# Side-chain changes in an antibody Fv against a Streptomyces DUF6907 protein

The target was a DUF6907 domain-containing protein from Streptomyces, possibly a single domain of it. The site was a largely acidic surface of loops, strands and a short helical stretch. All structures and binding outcomes here were predicted by computation, not measured.

Target: MTIIDRLPQIASDAPVPYTVTDAGNRAADLPAIQPGYRLVPALIGTRSAHQLAYIECANWCTEDHTEYPYMLDDIAHQGDEAHVSVPSFDNAFGVAHCLNARLYSDPASSDPRMRAAHILADDDTPLQAHLTEEMADQLADDFAAFAAHLRRLARSARLANQTAGGAE

Starting Fv: VH: EVQLVESGGGLVQPGRSLTLSCGASGFTFSRKYMHWVRQAPGKGLEWVSGIHPSGDPIGYADSVKGRFIISRDNAKNSLYLHMRSLTAEDTALYYCAKSFRFKGRSRYTLLYWGQGTLVTVSS VL: QSVLTQPPSVSAAPGQKVAISCSGSTSNIGKYGVSWYQQFPGTAPKLLLYDNKKRLSGIPDRFSGSKSGTSATLGITGLQTGDEAVYFCSTWDSSLYASLFGGGTKLTVL

Here is the predicted structure of the unmutated complex.
């Protein structure tokens, strides 16, 4: 016997997160899975009162939902993180700044933009930015322009140092 | 079960170097931010440094900048702190800690801690 | 030398309530979420609260958190002798570019 437990409906047009407790071990009893999703194991509940259950998880999600117990409405999905660091030579330590980005969704959110797959970007602080695919494309164009300018700055610095060290 | 086990502490003379290790298990180490936090005897907690899953450091406390280097070896599930130019002010219990991310938030909220390894810097 | 200021100690009888303050600035508590940790003697810190007031799974609701301006507060009601510990606040600081801990508050339940 398959037991399905659903969150309350948040919006009439949104998929409702649910758990499956496979008491009968029958895959044929599962509900239709959203396209691009799979059922994965998860620890659902609190540290003192949780159980292993199955949840819908986006195919791009790399989170291990069995690492820590969450209430179902606290579960979010994340992909692998892309990362860029800014080095500094003057302290030999650490990264001056990081920029990170990954796919993200919060299926229990009341905001449809948060439920949809989108890009979560942050730096080495706790602040976050949520980007649509269009915003991420525009940011990528801006980074390309910035990268071209950074190369021009590197060339200018080389020329300046050659001029200072060399005779005309 | 998440486990973090620090090692490498001991008694060292001022000006010397020491490398701390933290062995990790029970989670996908290569995808987690890791941190060192220290506690001097009779004092509070001080964040020392953190490191991105890729191995890039995310920062250092001002008190250790220029002297300490954080690193990781994801193949060995190990976190390291290389400490140079030690002084008496570096005497502390050094904790390895794993970040907690709730809905993509906060890589500086520390859910799992080791039991610490004691470093004593004394003549 | 903690940037985040906590009282060194507080005390109350079993069953009573206490509030533990954590005072900071616009570069830390005024901008970022506050976490609270509990530490018993001889043990590692234990996360209680994060993002100002969210309880970690399994923490009883008699532990609460709040933030106003550049100050945060940990509230504990229904005190038990098992609550005796040192409590630390923590948050990020944009000026220091570092994670910070408060100096810690020792709670005594008499």
């Amino acid at each position: 016997m398959t037991i399905i437990d659903r969150l309350p409906q948040i919006a009439s047009d949104a998929p409702v997160p649910y758990t499956v407790t496979d008491a009968g071990n029958r895959a044929a009893d599962l509900p239709a899975i959203q396209p691009g999703y799979r059922l994965v194991p998860a620890l659902i509940g609190t540290r003192s009162a949780h159980q292993l259950a199955y949840i819908e998880c986006a195919n791009w999600c790399t989170e291990d939902h069995t690492e820590y117990p969450y209430m179902l409405d606290d579960i979010a999905h994340q992909g692998d993180e892309a990362h860029v660091s800014v080095p500094s030579f003057d302290n030999a330590f650490g990264v001056a700044h990081c920029l990170n980005a990954r796919l993200y969704s919060d299926p229990a959110s009341s905001d449809p933009r948060m439920r949809a797959a989108h890009i979560l970007a942050d730096d080495d602080t706790p602040l976050q930015a949520h980007l649509t695919e269009e915003m991420a494309d525009q940011l990528a164009d801006d980074f390309a322009a910035f990268a071209a300018h950074l190369r021009r700055l590197a060339r200018s610095a080389r020329l300046a140092n050659q001029t200072a060290g060399g005779a005309e | 079960e998440v486990q973090l086990v620090e090692s490498g502490g001991g008694l060292v003379q001022p000006g010397r170097s020491l490398t701390l290790s933290c062995g990790a298990s029970g989670f996908t180490f290569s995808r987690k931010y890791m941190h060192w936090v220290r506690q001097a005897p009779g004092k509070g907690l001080e964040w020392v440094s953190g490191i991105h899953p890729s191995g890039d450091p995310i920062g250092y406390a001002d008190s250790v900048k220029g002297r300490f280097i954080i690193s990781r070896d994801n193949a060995k599930n190990s976190l390291y702190l290389h400490m140079r130019s030690l002084t008496a002010e570096d005497t502390a219990l050094y904790y390895c800690a794993k970040s907690f991310r709730f809905k993509g938030r906060s890589r500086y909220t520390l859910l799992y801690w080791g039991q610490g390894t004691l470093v004593t810097v004394s003549s | 030398q903690s940037v985040l200021t906590q009282p060194p100690s507080v005390s109350a009888a079993p069953g009573q309530k206490v509030a533990i303050s954590c005072s900071g600035s616009t570069s830390n508590i005024g901008k970022y979420g506050v976490s609270w940790y509990q530490q018993f003697p001889g043990t590692a810190p234990k996360l209680l609260l994060y993002d100002n007031k969210k309880r970690l799974s399994g923490i009883p609701d008699r532990f609460s958190g709040s933030k106003s301006g550049t100050s945060a507060t940990l509230g504990i009601t229904g005190l038990q002798t098992g609550d005796e510990a040192v409590y630390f606040c923590s948050t990020w600081d944009s000026s220091l570019y570092a994670s910070l801990f408060g100096g810690g508050t020792k709670l005594t339940v008499l």

Residues are numbered sequentially along each chain, not by an antibody scheme. Antibody residues are marked heavy or light, and the parent is the best design at that point.

## Heavy D56L and K103F

Heavy D56L with K103F greatly reduced predicted binding. In the parent, heavy Asp56 in CDR-H2 hydrogen-bonded to target His83 and Ser85, while heavy Lys103 in CDR-H3 bound the target's Asp73 backbone and formed a salt bridge with its Asp106. Neither hydrophobic side chain could make such bonds, and the complex could not be modelled reliably.

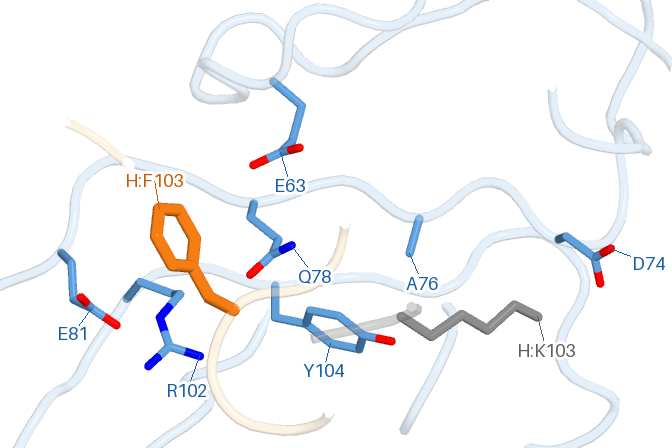
Heavy K103F, laid onto the parent's pose near target Asp74, Ala76 and Tyr104, with the old side chain gray, the new one orange and the target blue. Only one of the repeated predictions is pictured each time, with dashes for its possible hydrogen bonds; a bond that most other predictions lack is treated as absent in the text.

## Heavy D56A and light W92L

Predicted binding was essentially unchanged by heavy D56A and light W92L. Heavy Ala56 only grazed target Ser85, and light Leu92 in CDR-L3 kept the tryptophan's contact with target Pro126 but not Thr125. The aspartate thus seemed dispensable, pointing to heavy Lys103 as the likelier loss in the previous design.

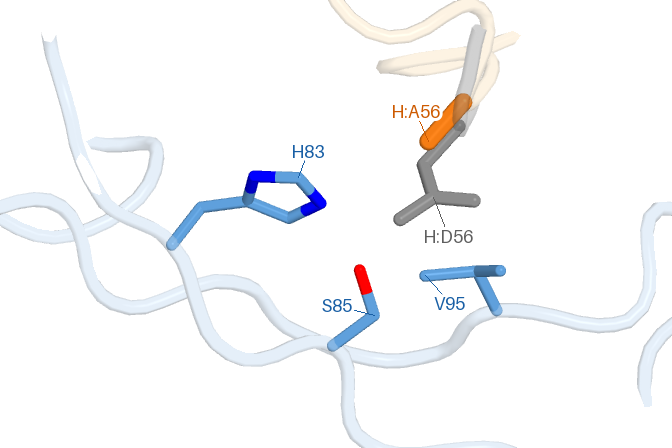
Heavy D56A beside target His83, Ser85 and Val95.

## Heavy R105K and R107K

Two CDR-H3 changes, heavy R105K and R107K, improved predicted binding. Heavy residue 105 remained peripheral. Heavy Lys107 kept the salt bridge to target Asp122, added a hydrogen bond to the target's Thr125 backbone and no longer sat close to target Arg102, plausibly easing repulsion. Heavy Thr28 also gained hydrogen bonds to target Glu67. This design became the parent.

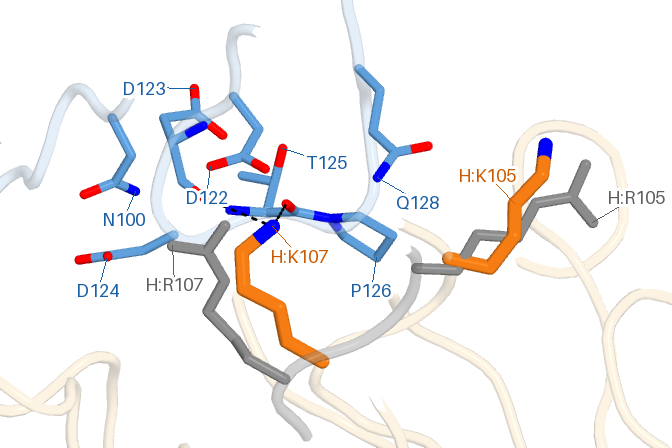
Heavy R107K and R105K with target Asp122 through Pro126 and Gln128.

## Heavy T28Y, F100P and K103Y

The design carrying heavy T28Y, F100P and K103Y was inferior by the computed score. Heavy Tyr28 in CDR-H1 lost the bonds to target Glu67, and heavy Pro100 gave up the packing on target Tyr70. Heavy Tyr103 met that ring instead, abandoning the lysine's acidic partners. Any of these losses could have contributed.

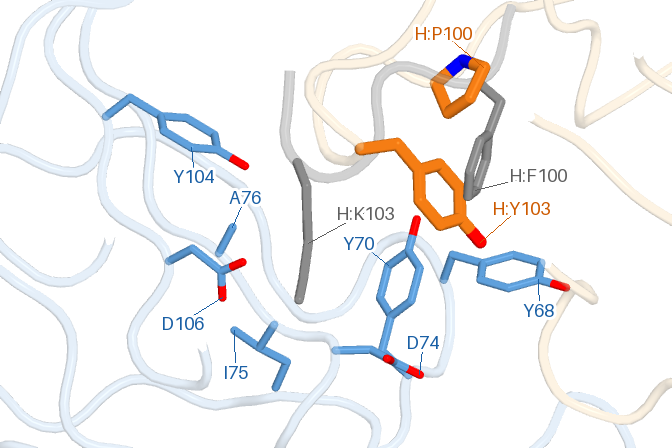
Heavy K103Y and F100P near target Tyr68, Tyr70, Asp74 and Asp106.

## Heavy H52Y and D56Y

Tyrosines in CDR-H2, heavy H52Y and D56Y, reduced predicted binding. Heavy His52 had hydrogen-bonded to target Glu81 and Asn100, and heavy Asp56 to target Ser85. The new rings only packed against the target, the first on Cys98 and Asn100, the second on His83 and Val95. Added bulk apparently did not repay the lost polar contacts.

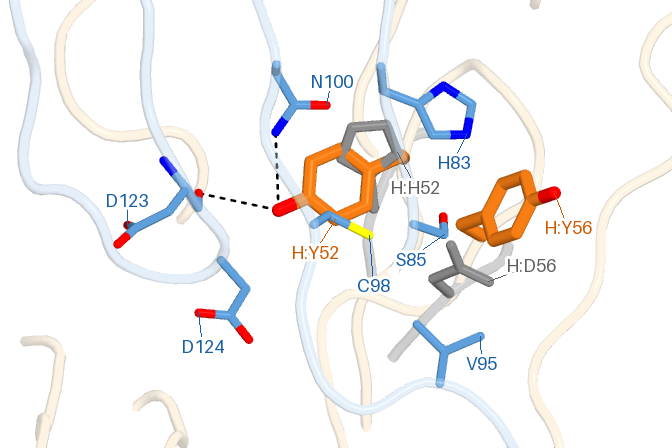
Heavy H52Y and D56Y among target His83, Ser85, Val95, Cys98 and Asn100.

## Heavy Y112R and light Y50W

With heavy Y112R and light Y50W, predicted binding was sharply reduced. Heavy Tyr112 in CDR-H3 had rested against target Tyr68, which the arginine scarcely reached. Light framework residue 50 made no stable target contact either way. Lost aromatic packing may have mattered, but the contacts did not fully explain so large a drop.

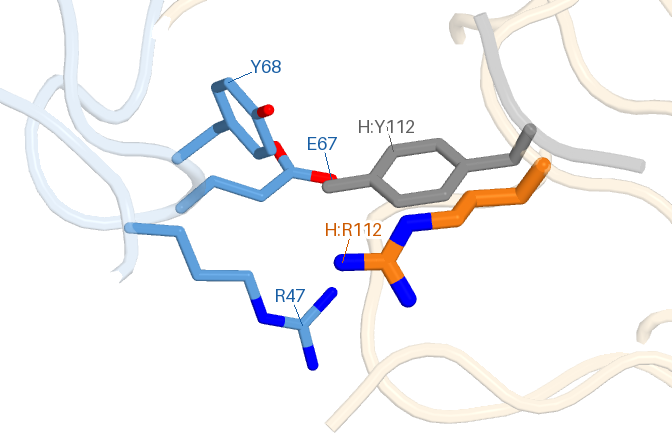
Heavy Y112R near target Arg47, Glu67 and Tyr68.

## Heavy R31S and I58S

Heavy R31S with I58S gave a design inferior by the computed score. Heavy Arg31 in CDR-H1 had bonded to target Thr62 and paired with target Asp80, and the short, neutral serine held neither. Heavy Ser58 in CDR-H2 still touched target Asp124, making the arginine the likelier loss.

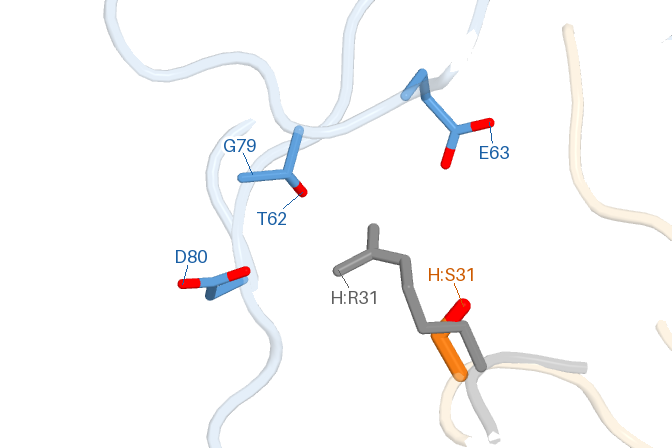
Heavy R31S near target Thr62 and Asp80.

## Heavy F102Y and Y108I

Predicted binding was much reduced after heavy F102Y and Y108I in CDR-H3. Heavy Phe102 had packed against target Tyr70 and Asp74, whereas the tyrosine merely brushed Tyr70. Heavy Ile108 lost the tyrosine's hold on target Asp124 through Pro126. The Fv shifted, breaking the salt bridge from heavy Lys107 to target Asp122.

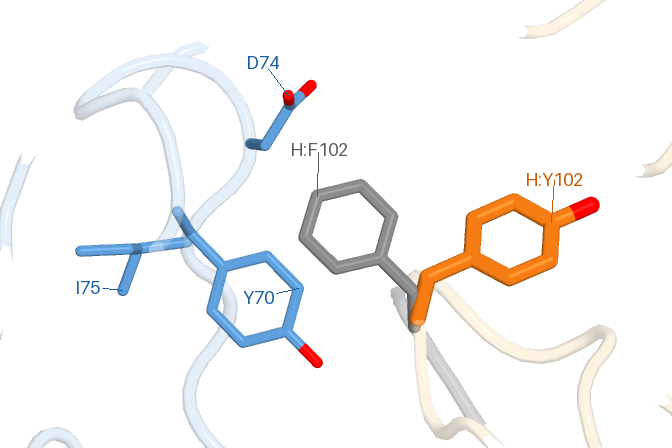
Heavy F102Y beside target Tyr70, Asp74 and Ile75.

## Heavy I58N, heavy K107G and light Y97D

Combining heavy I58N, heavy K107G and light Y97D greatly reduced predicted binding. No dependable pose emerged. In the parent, all three residues had contacted the target's Asp122–Thr125 stretch. Removing a lysine and adding an aspartate beside these acids was probably unfavorable, though no change was isolated.

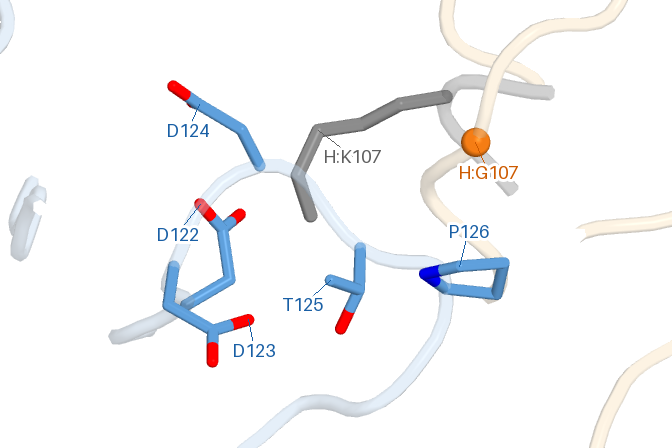
Heavy K107G beside target Asp122 through Pro126.

## Heavy P53L, heavy D56R and light W92Y

Heavy P53L, heavy D56R and light W92Y together proved superior by the computed score. Heavy Arg56 exchanged the aspartate's bond to target Ser85 for one to target Asn100 and a salt bridge with target Asp124, suggesting that a long cation suited this spot. Heavy Leu53 made only marginal contact, and light Tyr92 preserved the packing on target Thr125 and Pro126. All three were carried forward.

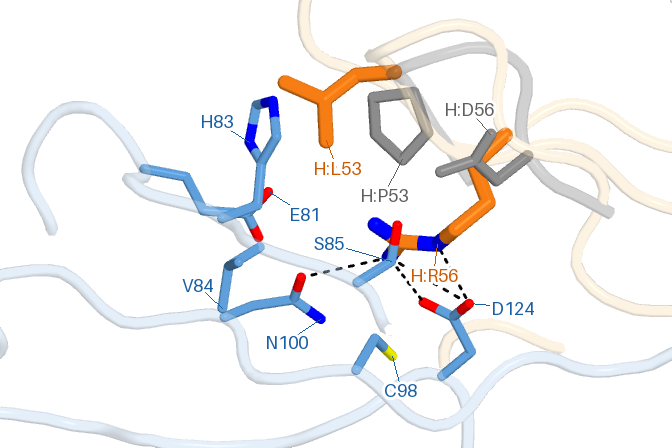
Heavy D56R and P53L near target Glu81, Ser85, Asn100 and Asp124.

## Heavy R101D and light Y32F

Predicted binding improved with heavy R101D and light Y32F. Heavy Arg101 in CDR-H3 had paired with target Asp122 but lay close to target Arg102. The aspartate gave up that salt bridge, removed the like-charge encounter and hydrogen-bonded to target Gln78. Light Phe32 in CDR-L1 packed on target Pro126 and Leu127 as before. Relief of repulsion was a plausible cause, and this design became the parent.

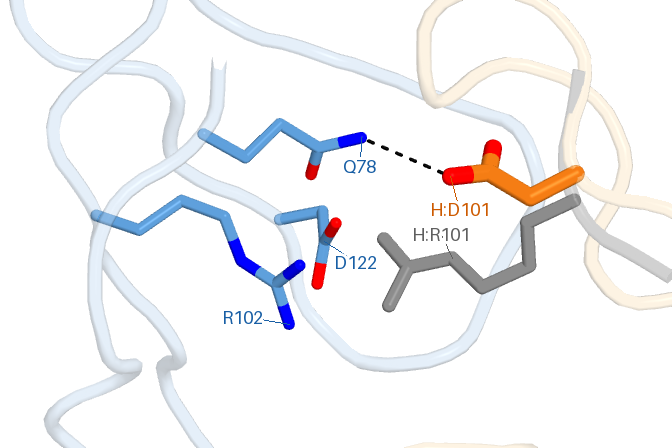
Heavy R101D with target Gln78, Arg102 and Asp122.

## Heavy K32Y, heavy D101R and light F32M

The combination of heavy K32Y, heavy D101R and light F32M was far inferior by the computed score. Heavy Tyr32 in CDR-H1 replaced a salt bridge to target Glu67 with a hydrogen bond. Heavy Arg101 paired with target Glu63 but again approached target Arg102. Light Met32 kept its packing, so the charge changes seemed more likely responsible.

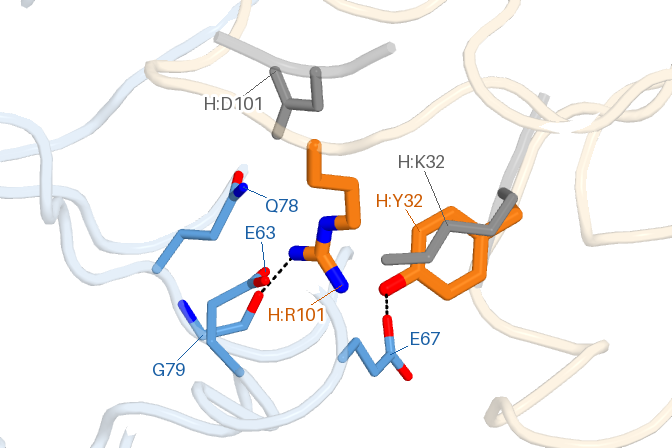
Heavy D101R and K32Y near target Glu63, Glu67 and Gln78.

## Heavy K105S and Y108N

Heavy K105S and Y108N left predicted binding about unchanged. Heavy residue 105 stayed peripheral, while heavy Asn108 lost the bond to the target's Asp124 backbone and hardly reached its Pro126. This tolerance cast suspicion on heavy F102Y in the earlier pair, although heavy Y108I was never tested alone.

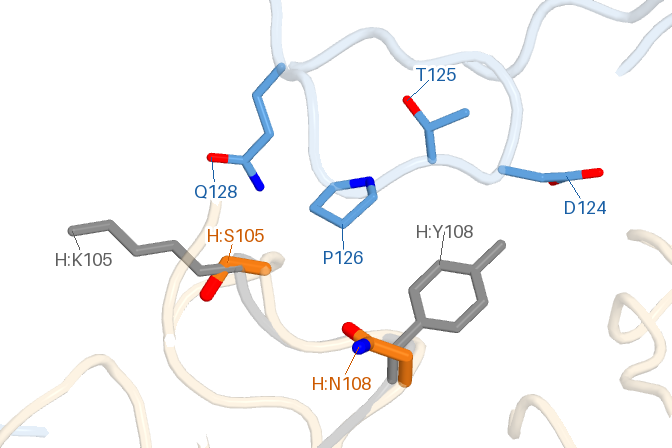
Heavy Y108N and K105S near target Asp124, Pro126 and Gln128.

## Heavy Y108F and light F32I

Predicted binding remained comparable with heavy Y108F and light F32I. Heavy Phe108 still lay against target Pro126 but lacked the hydroxyl to bind the target's Asp124 backbone. Light Ile32 retained target Pro126 and Leu127, suggesting that this nonpolar patch did not require a ring.

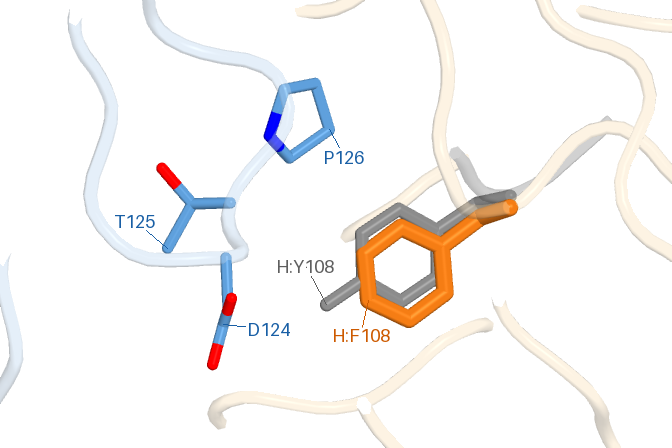
Heavy Y108F beside target Asp124, Thr125 and Pro126.

## Heavy K32R, heavy D101L and light F32I

Heavy K32R, heavy D101L and light F32I produced no clear difference in predicted binding. Heavy Arg32 bridged target Glu63 as well as Glu67, and light Ile32 packed as before. Heavy Leu101 kept its backbone bond to target Tyr70 but lost target Gln78, implying that avoiding positive charge here mattered more than being acidic.

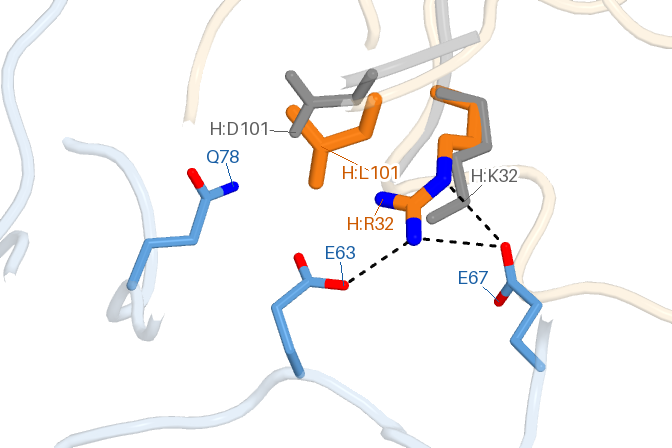
Heavy D101L and K32R near target Glu63, Glu67 and Gln78.

## Heavy T28N and D101E

With heavy T28N and D101E, predicted binding was effectively unchanged. Heavy Asn28 kept only its backbone bond to target Glu67, and heavy Glu101 lost the bonds to target Tyr70 and Gln78. These lost bonds apparently contributed little.

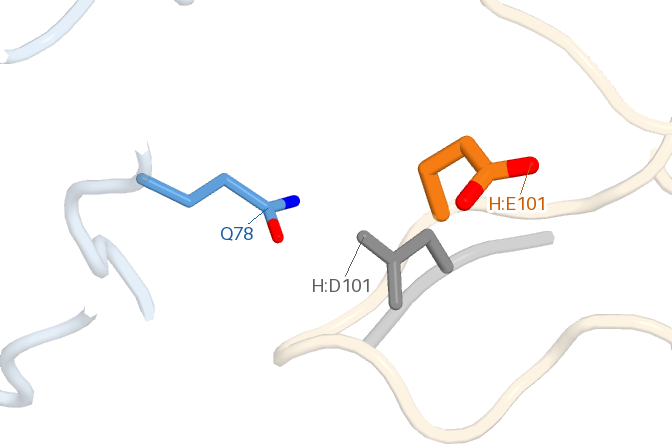
Heavy D101E beside target Gln78.

## The best design and the target's preferences

The best design carried heavy P53L, D56R, R101D, R105K and R107K with light Y32F and W92Y. Its interface was modelled with confidence, and its predicted binding was greatly improved over the start.

Final Fv: VH: EVQLVESGGGLVQPGRSLTLSCGASGFTFSRKYMHWVRQAPGKGLEWVSGIHLSGRPIGYADSVKGRFIISRDNAKNSLYLHMRSLTAEDTALYYCAKSFDFKGKSKYTLLYWGQGTLVTVSS VL: QSVLTQPPSVSAAPGQKVAISCSGSTSNIGKFGVSWYQQFPGTAPKLLLYDNKKRLSGIPDRFSGSKSGTSATLGITGLQTGDEAVYFCSTYDSSLYASLFGGGTKLTVL

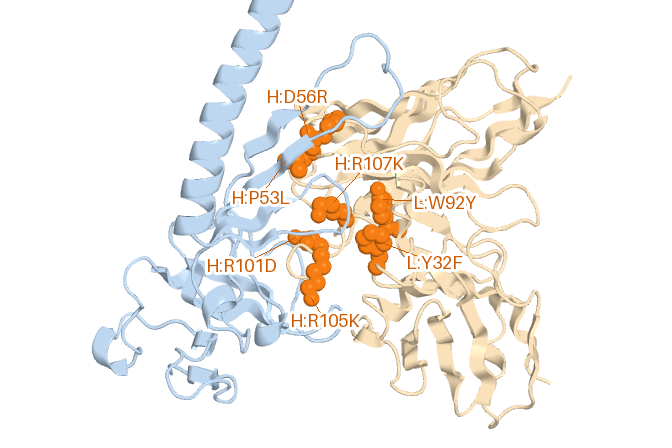
The final complex, with the target pale blue, the Fv pale orange and side chains that differ from the start as orange spheres.

Because changes came in groups, preferences at single positions remained inferences. The predictions favored cations facing the target's acids: heavy Arg31 at Asp80, heavy Lys32 or Arg32 at Glu67, heavy Arg56 at Asp124, heavy Lys103 at Asp106 and heavy Lys107 at Asp122. Heavy 101, near target Arg102, was the exception, where Asp, Glu or Leu appeared preferable to Arg.

They also favored keeping polar heavy His52, the aromatic heavy Phe100, Phe102 and Tyr112 around target Tyr68, Tyr70 and Asp74, and nonpolar packing from light 32 and 92 on target Pro126. Heavy 105 and 108 allowed some variation. The changes to avoid were those that stripped cations from the acidic patches, put positive charge beside target Arg102, crowded CDR-H2 with tyrosines or disturbed the aromatic contacts.